# Nanobody variants against a Bacteroidota FDX-ACB domain-containing protein

The target is an FDX-ACB domain-containing protein from Bacteroidota.

Target sequence: MQRDISFWVNGFVENQEGLWIEHNDFCEIVRELGGDLIESVSVIDRFQKQYKVSLAYRIIYRSNDRTLLNDEINQIQENIRSQISDRFNIELR

Starting nanobody, numbered sequentially and not by an antibody scheme: QVQLQESGGGLVQPGSSLRLSCAASGFTFSYHPMHWVRQAPGKGPEWVSIITWNGRHTNYATSVKGRFSISRDNPSKTLYLQMNSLRPEDSAVYYCARRILGQPPDPGDLSKLYRGQGTQVTVSS

In silico complex, binder last:
């Protein structure tokens, strides 16, 4: 199952690999909250408007053991949105 | 309710150092990026620095980069600003700040920040 999350970052800074400097911390939070269900976390889009940068991340959910339900994934996704909104200097889209 | 209390300001000579502290309460300190901002008399507010929630990344205004160092101690809910090589232009009220959630980030807009009463730093020969 696939869910995207997009947000504005004010004062965007790149790391040595050209990603958002907090990229690894962001991925760490996502994996902490989604546990074993997190297959992948990746940047799928970036664009700049004025002094802000918008990022879009794609989260792939997977289980080898069971069928995942939409409501379950939606609740995990909402918890991720809430936590990242607190933890990072961002504005959710 | 968010409470922030700055301390450590004073009157010092150019070239001196000061360390500002900020005691935080009323929120989960370790969840939030923290900022320092300053305001000189008759001037608009100026963003100074940011530190990430876990302390791994920092950034600074060009005017203070290389002289100022932001840090935090999450267990004690305390934010710091080490100010070295102080100049008369650094004279201002310094505020510890946290972003008001649900608004676009804007480091120059004090209406988008929770902040304390500030601590006065005066650099004068």
């Amino acid at each position: 199952m696939q869910r995207d999350i997009s947000f504005w970052v004010n004062g965007f800074v790149e790391n040595q690999e050209g990603l958002w400097i907090e990229h690894n911390d962001f991925c760490e939070i996502v994996r902490e909250l989604g546990g074993d269900l997190i297959e992948s976390v990746s940047v799928i889009d970036r664009f700049q408007k004025q002094y802000k940068v918008s990022l879009a991340y794609r989260i792939i959910y997977r289980s080898n053991d069971r069928t995942l339900l939409n409501d379950e994934i939606n609740q995990i996704q909402e918890n991720i949105r809430s936590q990242i909104s607190d933890r990072f200097n961002i504005e959710l889209r | 309710q968010v409470q922030l209390q700055e301390s450590g300001g004073g009157l010092v000579q150019p070239g001196s150092s000061l360390r500002l502290s900020c005691a935080a309460s009323g929120f989960t300190f370790s969840y939030h990026p923290m900022h320092w901002v300053r305001q000189a008399p008759g001037k608009g507010p100026e963003w100074v620095s940011i530190i990430t929630w876990n302390g791994r990344h920092t950034n600074y205004a060009t005017s203070v980069k290389g002289r100022f160092s932001i840090s935090r101690d999450n267990p004690s809910k305390t934010l710091y600003l080490q100010m070295n090589s102080l100049r008369p232009e650094d004279s201002a009220v310094y505020y510890c700040a946290r972003r008001i959630l649900g608004q676009p980030p804007d480091p120059g807009d004090l209406s988008k920040l929770y902040r304390g009463q500030g601590t006065q730093v005066t650099v004068s020969s």

All structures and outcomes here come from computational assessment of the interface, with nothing measured in the laboratory.

## Round 1: Y31W + R56G

Y31W in the binder's CDR1 and R56G in CDR2 reduce predicted binding. One enlarges an aromatic ring and the other removes a positive side chain. Neither the start nor this variant is placed reliably on the target, so contacts cannot explain the difference.

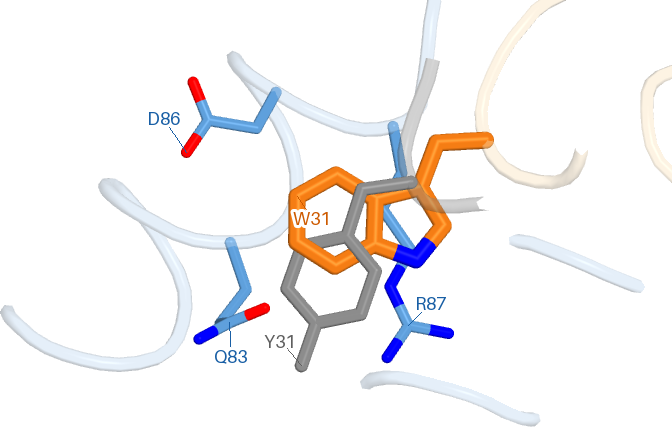
Y31W near target Q83, D86 and R87, with the old side chain in gray, the new one in orange and target residues in blue. Each close-up shows one of several predicted models, with close polar atoms joined by dashes; the description keeps to bonds found in a majority of the models.

## Round 2: P33F + I50T

With P33F in CDR1 and I50T in CDR2, the nanobody is less likely to bind, by the model. A rigid proline becomes a bulky aromatic, and a hydrophobic side chain becomes smaller and polar. The binding geometry remains uncertain, and the start stays the working design.

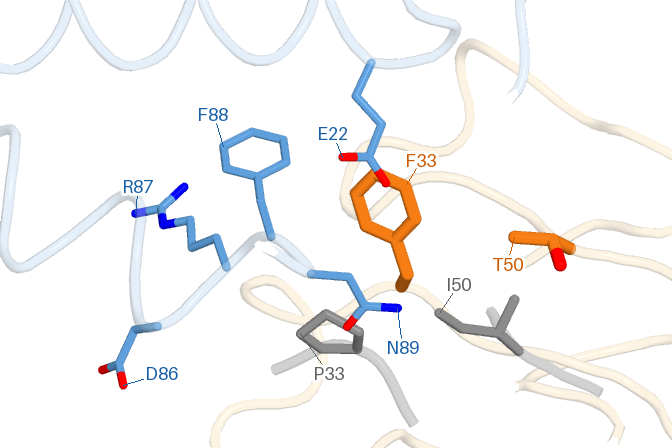
P33F and I50T with target E22, D86, R87, F88 and N89.

## Round 3: Y31P + H57T

Predicted binding falls with Y31P in CDR1 and H57T in CDR2. Both remove aromatic rings, and proline also restricts the backbone, but there is no dependable complex in which to judge either effect. Neither is kept.

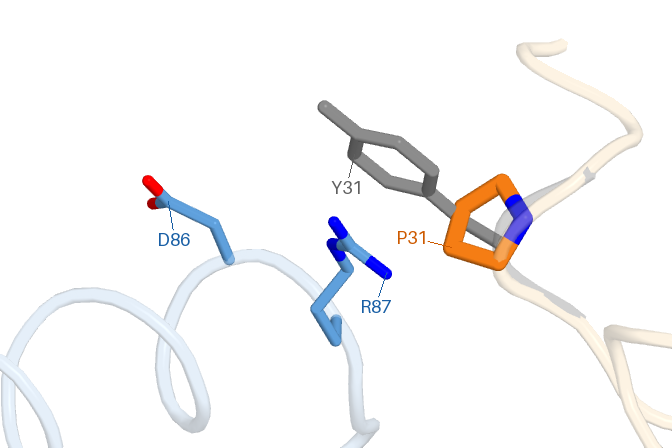
Y31P near target D86 and R87, with the old binder laid onto the new pose.

## Round 4: P33L + D106Y

Pairing P33L in CDR1 with D106Y in CDR3 lowers predicted binding. Leucine frees the backbone from proline's ring, while tyrosine replaces a negative charge with bulk. The model offers no trustworthy contacts to explain the loss, and both changes are dropped.

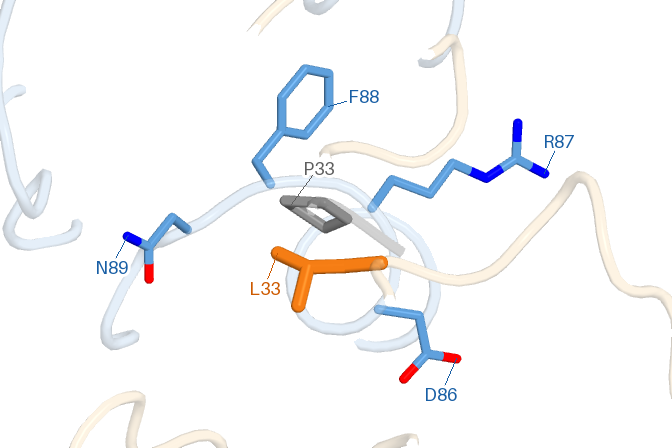
P33L beside target D86, R87, F88 and N89.

## Round 5: N54R + N59D

The CDR2 changes N54R and N59D make binding less likely in the model. Neutral amides give way to a positive and a negative side chain, whose partners cannot be identified while the placement is unsettled. The start is retained.

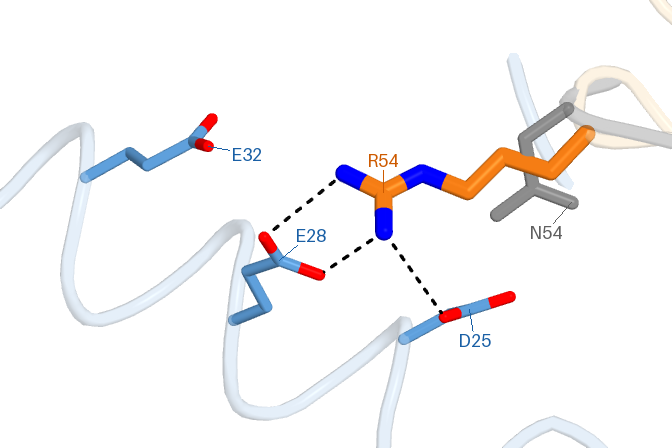
N54R with target D25, E28 and E32.

## Round 6: R56N + R99F

R56N in CDR2 and R99F in CDR3 leave predicted binding reduced. Each removes a positive charge, which might matter against a target with many acidic residues, though no reliable structure supports that reading. The working design is still the start.

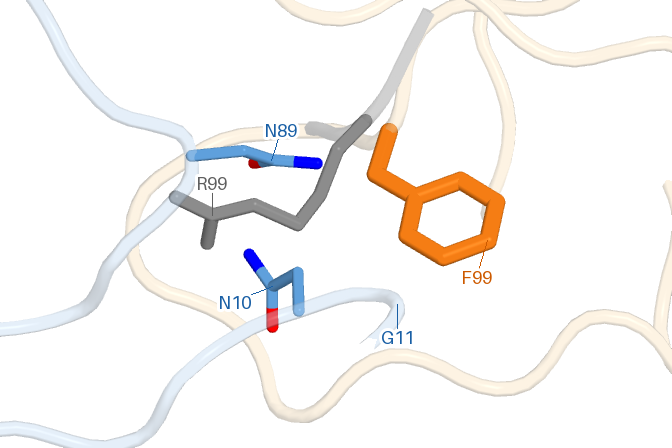
R99F near target N10, G11 and N89, with the old binder superimposed on the new pose.

## Round 7: L101S + P105V

Predicted binding improves with L101S and P105V, both in CDR3. The nanobody now takes a definite position, with its S101 grazing target D86 and its V105 making a backbone hydrogen bond to target N89.

Replacing proline frees a backbone NH and allows new loop shapes, which may enable that bond. Serine may also suit an acidic neighbor better than leucine does. The two contributions cannot be separated, and both changes enter the working design.

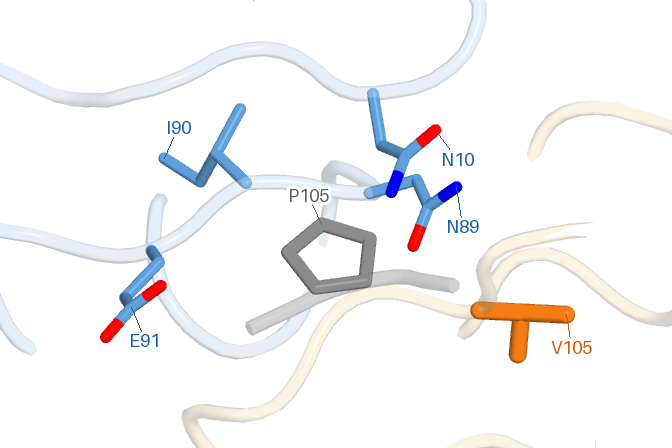
P105V with target N10, N89, I90 and E91.

## Round 8: Y31N + T52I

Adding Y31N in CDR1 and T52I in CDR2 makes the design far less likely to bind, by the model. In the working design, Y31 rests against target R87 and T52 against target E22, whereas the variant has no reliable placement. Isoleucine may fit poorly beside the charged glutamate, but this round cannot distinguish that from an effect at binder position 31. The pair is rejected.

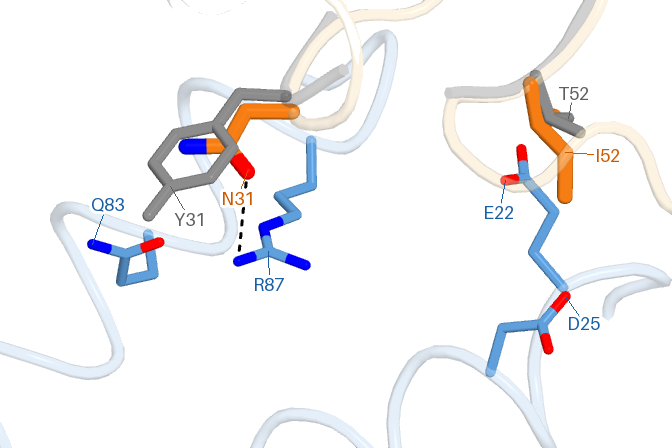
Y31N and T52I among target E22, D25, Q83 and R87.

## Round 9: I50Y + P107R

Predicted binding is essentially unchanged by I50Y in CDR2 and P107R in CDR3. Binder I50 only brushes target N89, while tyrosine packs against it and hydrogen bonds to target E22. Binder position 107 has no persistent contact as either residue.

Elsewhere, binder P104 loses its packing against target N10, N89 and I90, so gains and losses may cancel. The working design stays as it is.

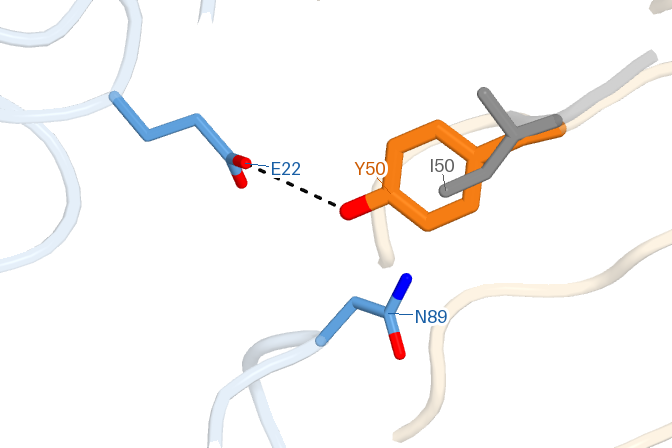
I50Y with target E22 and N89.

## Round 10: W53D + P104T

W53D in CDR2 and P104T in CDR3 sharply reduce predicted binding. Beforehand, binder W53 lies against target I29 and R87, and binder P104 against target N10, N89, I90 and E91. Afterward, the model cannot settle on a complex.

Tryptophan can cover both a hydrophobic side chain and the flat end of an arginine, which a small, charged aspartate cannot do. Lost packing at either binder position could account for the result, and neither change is kept.

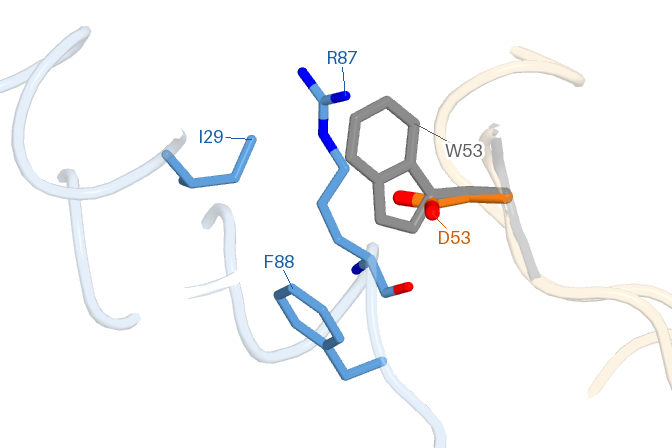
W53D near target I29, R87 and F88, with the variant laid onto the earlier design's pose.

## Round 11: Y31N + Q103S

The model finds binding more likely with Y31N in CDR1 and Q103S in CDR3. Where tyrosine only packs against target R87, binder N31 adds hydrogen bonding, including a bond between the two backbones. Binder S103 lightly touches target I90 and E91, where glutamine has no steady partner.

Binder P33 also gains packing against target F88 and N89, and binder R99 a hydrogen bond to N89, although binder P104 loses packing against target N10, N89 and I90. The smaller residues may let CDR1 sit closer. Both are carried forward, and the tolerance of N31 here points to T52I as the likelier problem in round 8.

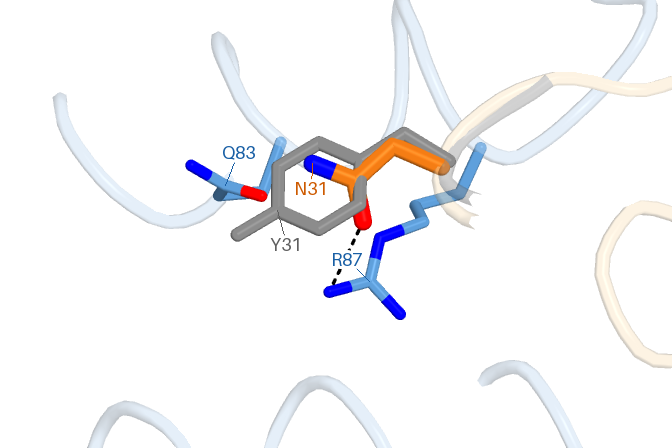
Y31N beside target Q83 and R87.

## Round 12: N31Y + W53Q

With N31Y in CDR1 and W53Q in CDR2, predicted binding drops steeply. The changes remove the asparagine that hydrogen bonds to target R87 and the tryptophan that covers target I29 and R87, and the placement becomes uncertain. Since an earlier working design docks with Y31, losing W53 is plausibly the larger cost. N31 and W53 both stay.

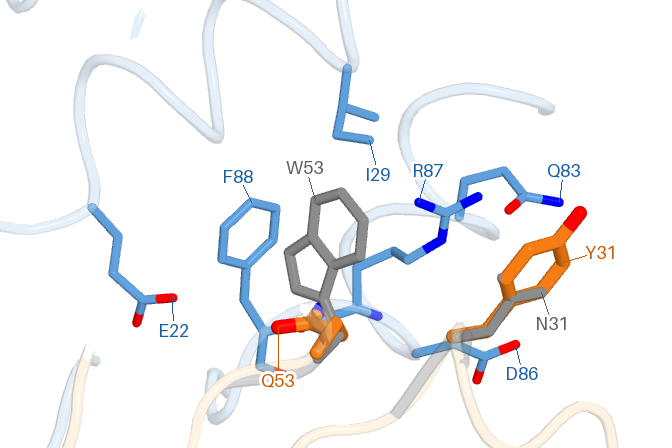
W53Q and N31Y near target E22, I29, D86, R87 and F88, with the variant overlaid on the earlier design's pose.

## Round 13: N54E + D106S

A variant carrying N54E in CDR2 and D106S in CDR3 is much less likely to bind, by the model. In the working design, N54 hydrogen bonds to target D25, and D106 just reaches target N10 and Y51. No convincing complex forms after the changes. Glutamate could be repelled by target D25, though D106 might also help shape its own loop. Both changes are discarded.

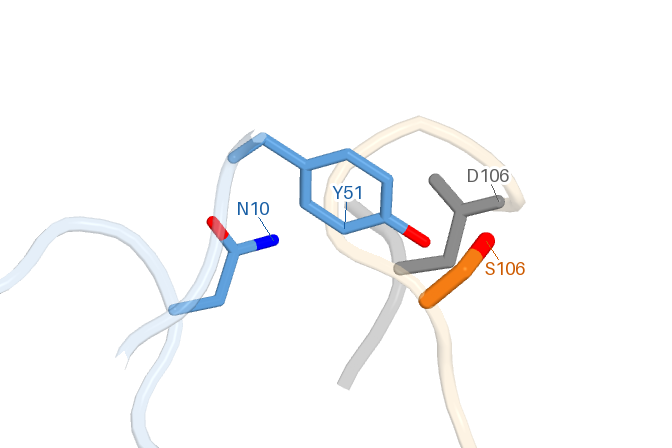
D106S near target N10 and Y51, with the variant placed in the earlier design's pose.

## Round 14: H32Y + R99K

H32Y in CDR1 and R99K in CDR3 improve predicted binding. Tyrosine keeps histidine's packing against target D86 and adds a hydrogen bond to it. Lysine keeps arginine's hydrogen bonds to the backbone of target S85 and I90, and trades the bond to target N89 for one to the backbone of target F88. Its compact ammonium group may fit well among the carbonyls where this helix ends.

Binder P104 regains its packing against target N10, N89 and I90. Meanwhile, binder S101 loses a hydrogen bond to target D86, and binder V105 loses packing against target W8 and a backbone bond to target N10. The pair joins the working design, with neither change tested alone.

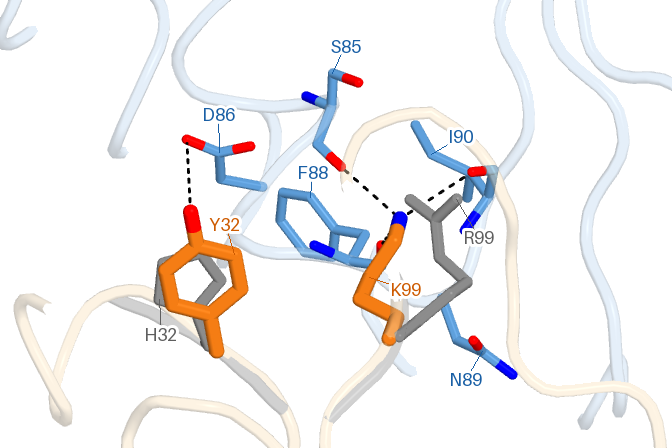
R99K and H32Y with target S85, D86, F88, N89 and I90.

## Round 15: I50H + H57P

Predicted binding is greatly reduced by I50H and H57P in CDR2. Binder I50 packs against target N89, whereas histidine there only skims target E22 and N89. Binder H57 lies against target I21 and hydrogen bonds to its backbone, and proline keeps neither contact.

The neighboring binder R56 also loses its salt bridge to target E28, suggesting that the loop shifts. The working design keeps I50 and H57.

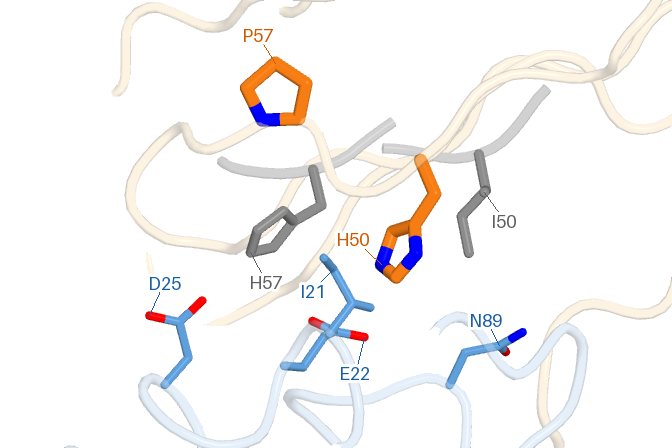
H57P and I50H with target I21, E22, D25 and N89.

## Round 16: P33L + H57R

P33L in CDR1 and H57R in CDR2 make binding far less likely in the model. Binder P33 normally nestles against target R87, F88 and N89, while binder H57 holds target I21. The variant cannot be positioned with confidence. Leucine may crowd a close fit, or arginine may fail to reproduce histidine's geometry. Neither is adopted.

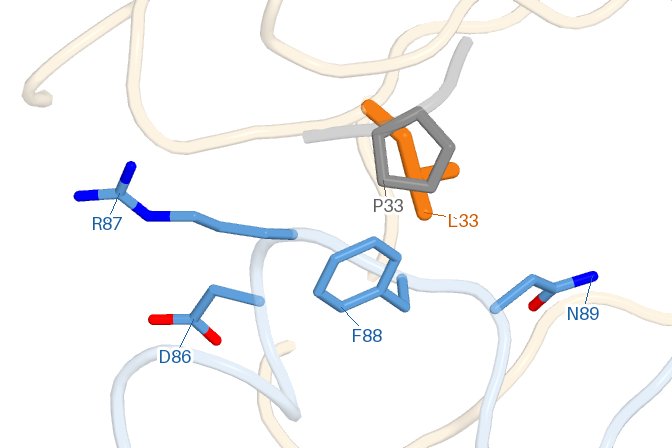
P33L with target D86, R87, F88 and N89.

## Round 17: Y32S + H35Y

The CDR1 changes Y32S and H35Y cause a large fall in predicted binding. Serine makes only slight contact with target D86, losing tyrosine's packing and hydrogen bond. Binder position 35 scarcely reaches target N89 as either residue.

Binder N31 also loses its backbone bond to target R87, and binder P33 its packing against target F88 and N89, which suggests that CDR1 is unseated. A restored hydrogen bond from binder S101 to target D86 does not compensate, and the pair is dropped.

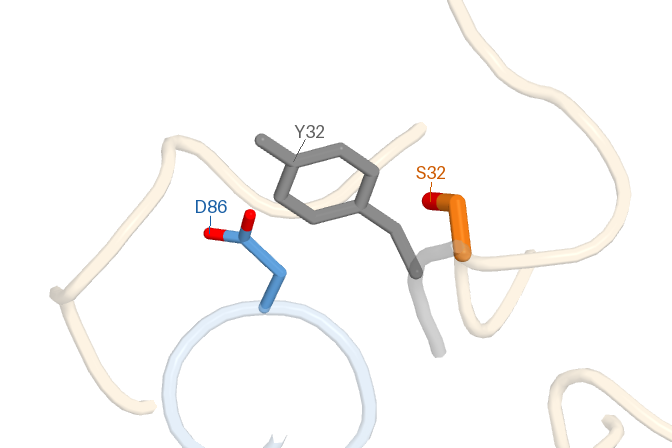
Y32S beside target D86.

## Round 18: R56K + N59D

With R56K and N59D in CDR2, the design is much less likely to bind, by the model. Binder R56 forms salt bridges with target D25 and E28, but lysine reaches only D25. Binder position 59 remains in marginal contact with target V13, and binder N31 loses its backbone bond to target R87.

Arginine's broad charged group probably spans the acidic pair better. However, N59D adds negative charge and also appears in the unfavorable round 5, so it may share the blame. Neither change is kept.

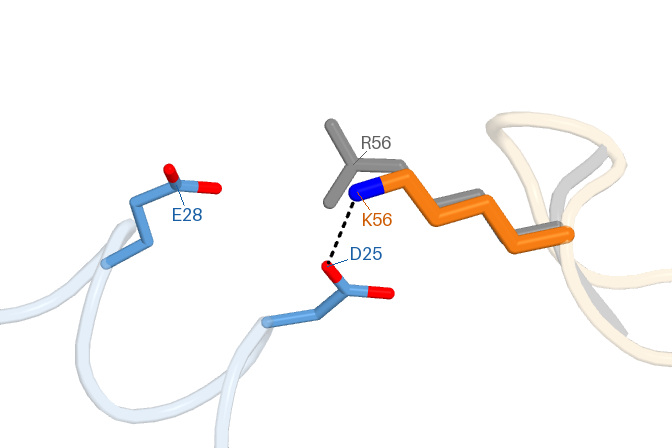
R56K with target D25 and E28.

## Y31N + H32Y + R99K + L101S + Q103S + P105V

The best design of the series combines the changes from rounds 7, 11 and 14. It has a confidently modelled interface and is far more likely to bind than the start, by the model.

Final sequence: QVQLQESGGGLVQPGSSLRLSCAASGFTFSNYPMHWVRQAPGKGPEWVSIITWNGRHTNYATSVKGRFSISRDNPSKTLYLQMNSLRPEDSAVYYCARKISGSPVDPGDLSKLYRGQGTQVTVSS

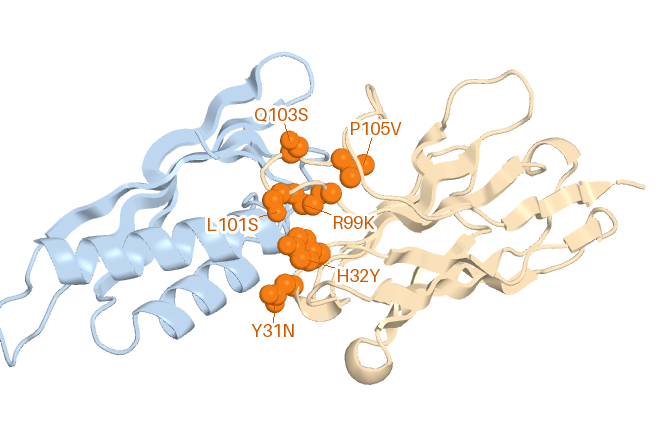
The whole final complex, with the target in pale blue, the binder in pale orange and side chains that differ from the start as orange spheres.

## What the target wants from a binder

The predictions favor a close, hydrogen-bonded fit along target S85 to E91, where a helix runs through a loop into a strand. On the binder, that means a small amide at 31 for target R87, tyrosine at 32 for target D86, a compact proline at 33, and lysine at 99 for the exposed target backbone. Binder P104 and I50 add packing around target N89, and binder V105 adds a backbone bond. Serines at binder positions 101 and 103 accompany gains, but their own roles are unclear.

A second patch, target I21 to I29, is met by CDR2. Here the model favors a binder with a small polar T52 beside target E22, a large aromatic W53 over target I29 and R87, a neutral N54 beside target D25, R56 spanning target D25 and E28, and H57 against target I21.

The predictions argue against acidic residues facing that acidic helix, loss of the large rings at binder positions 32 and 53, added bulk at 33, and replacement of binder R56 or H57. Because every change is tested in a pair, these single-position preferences remain inferences.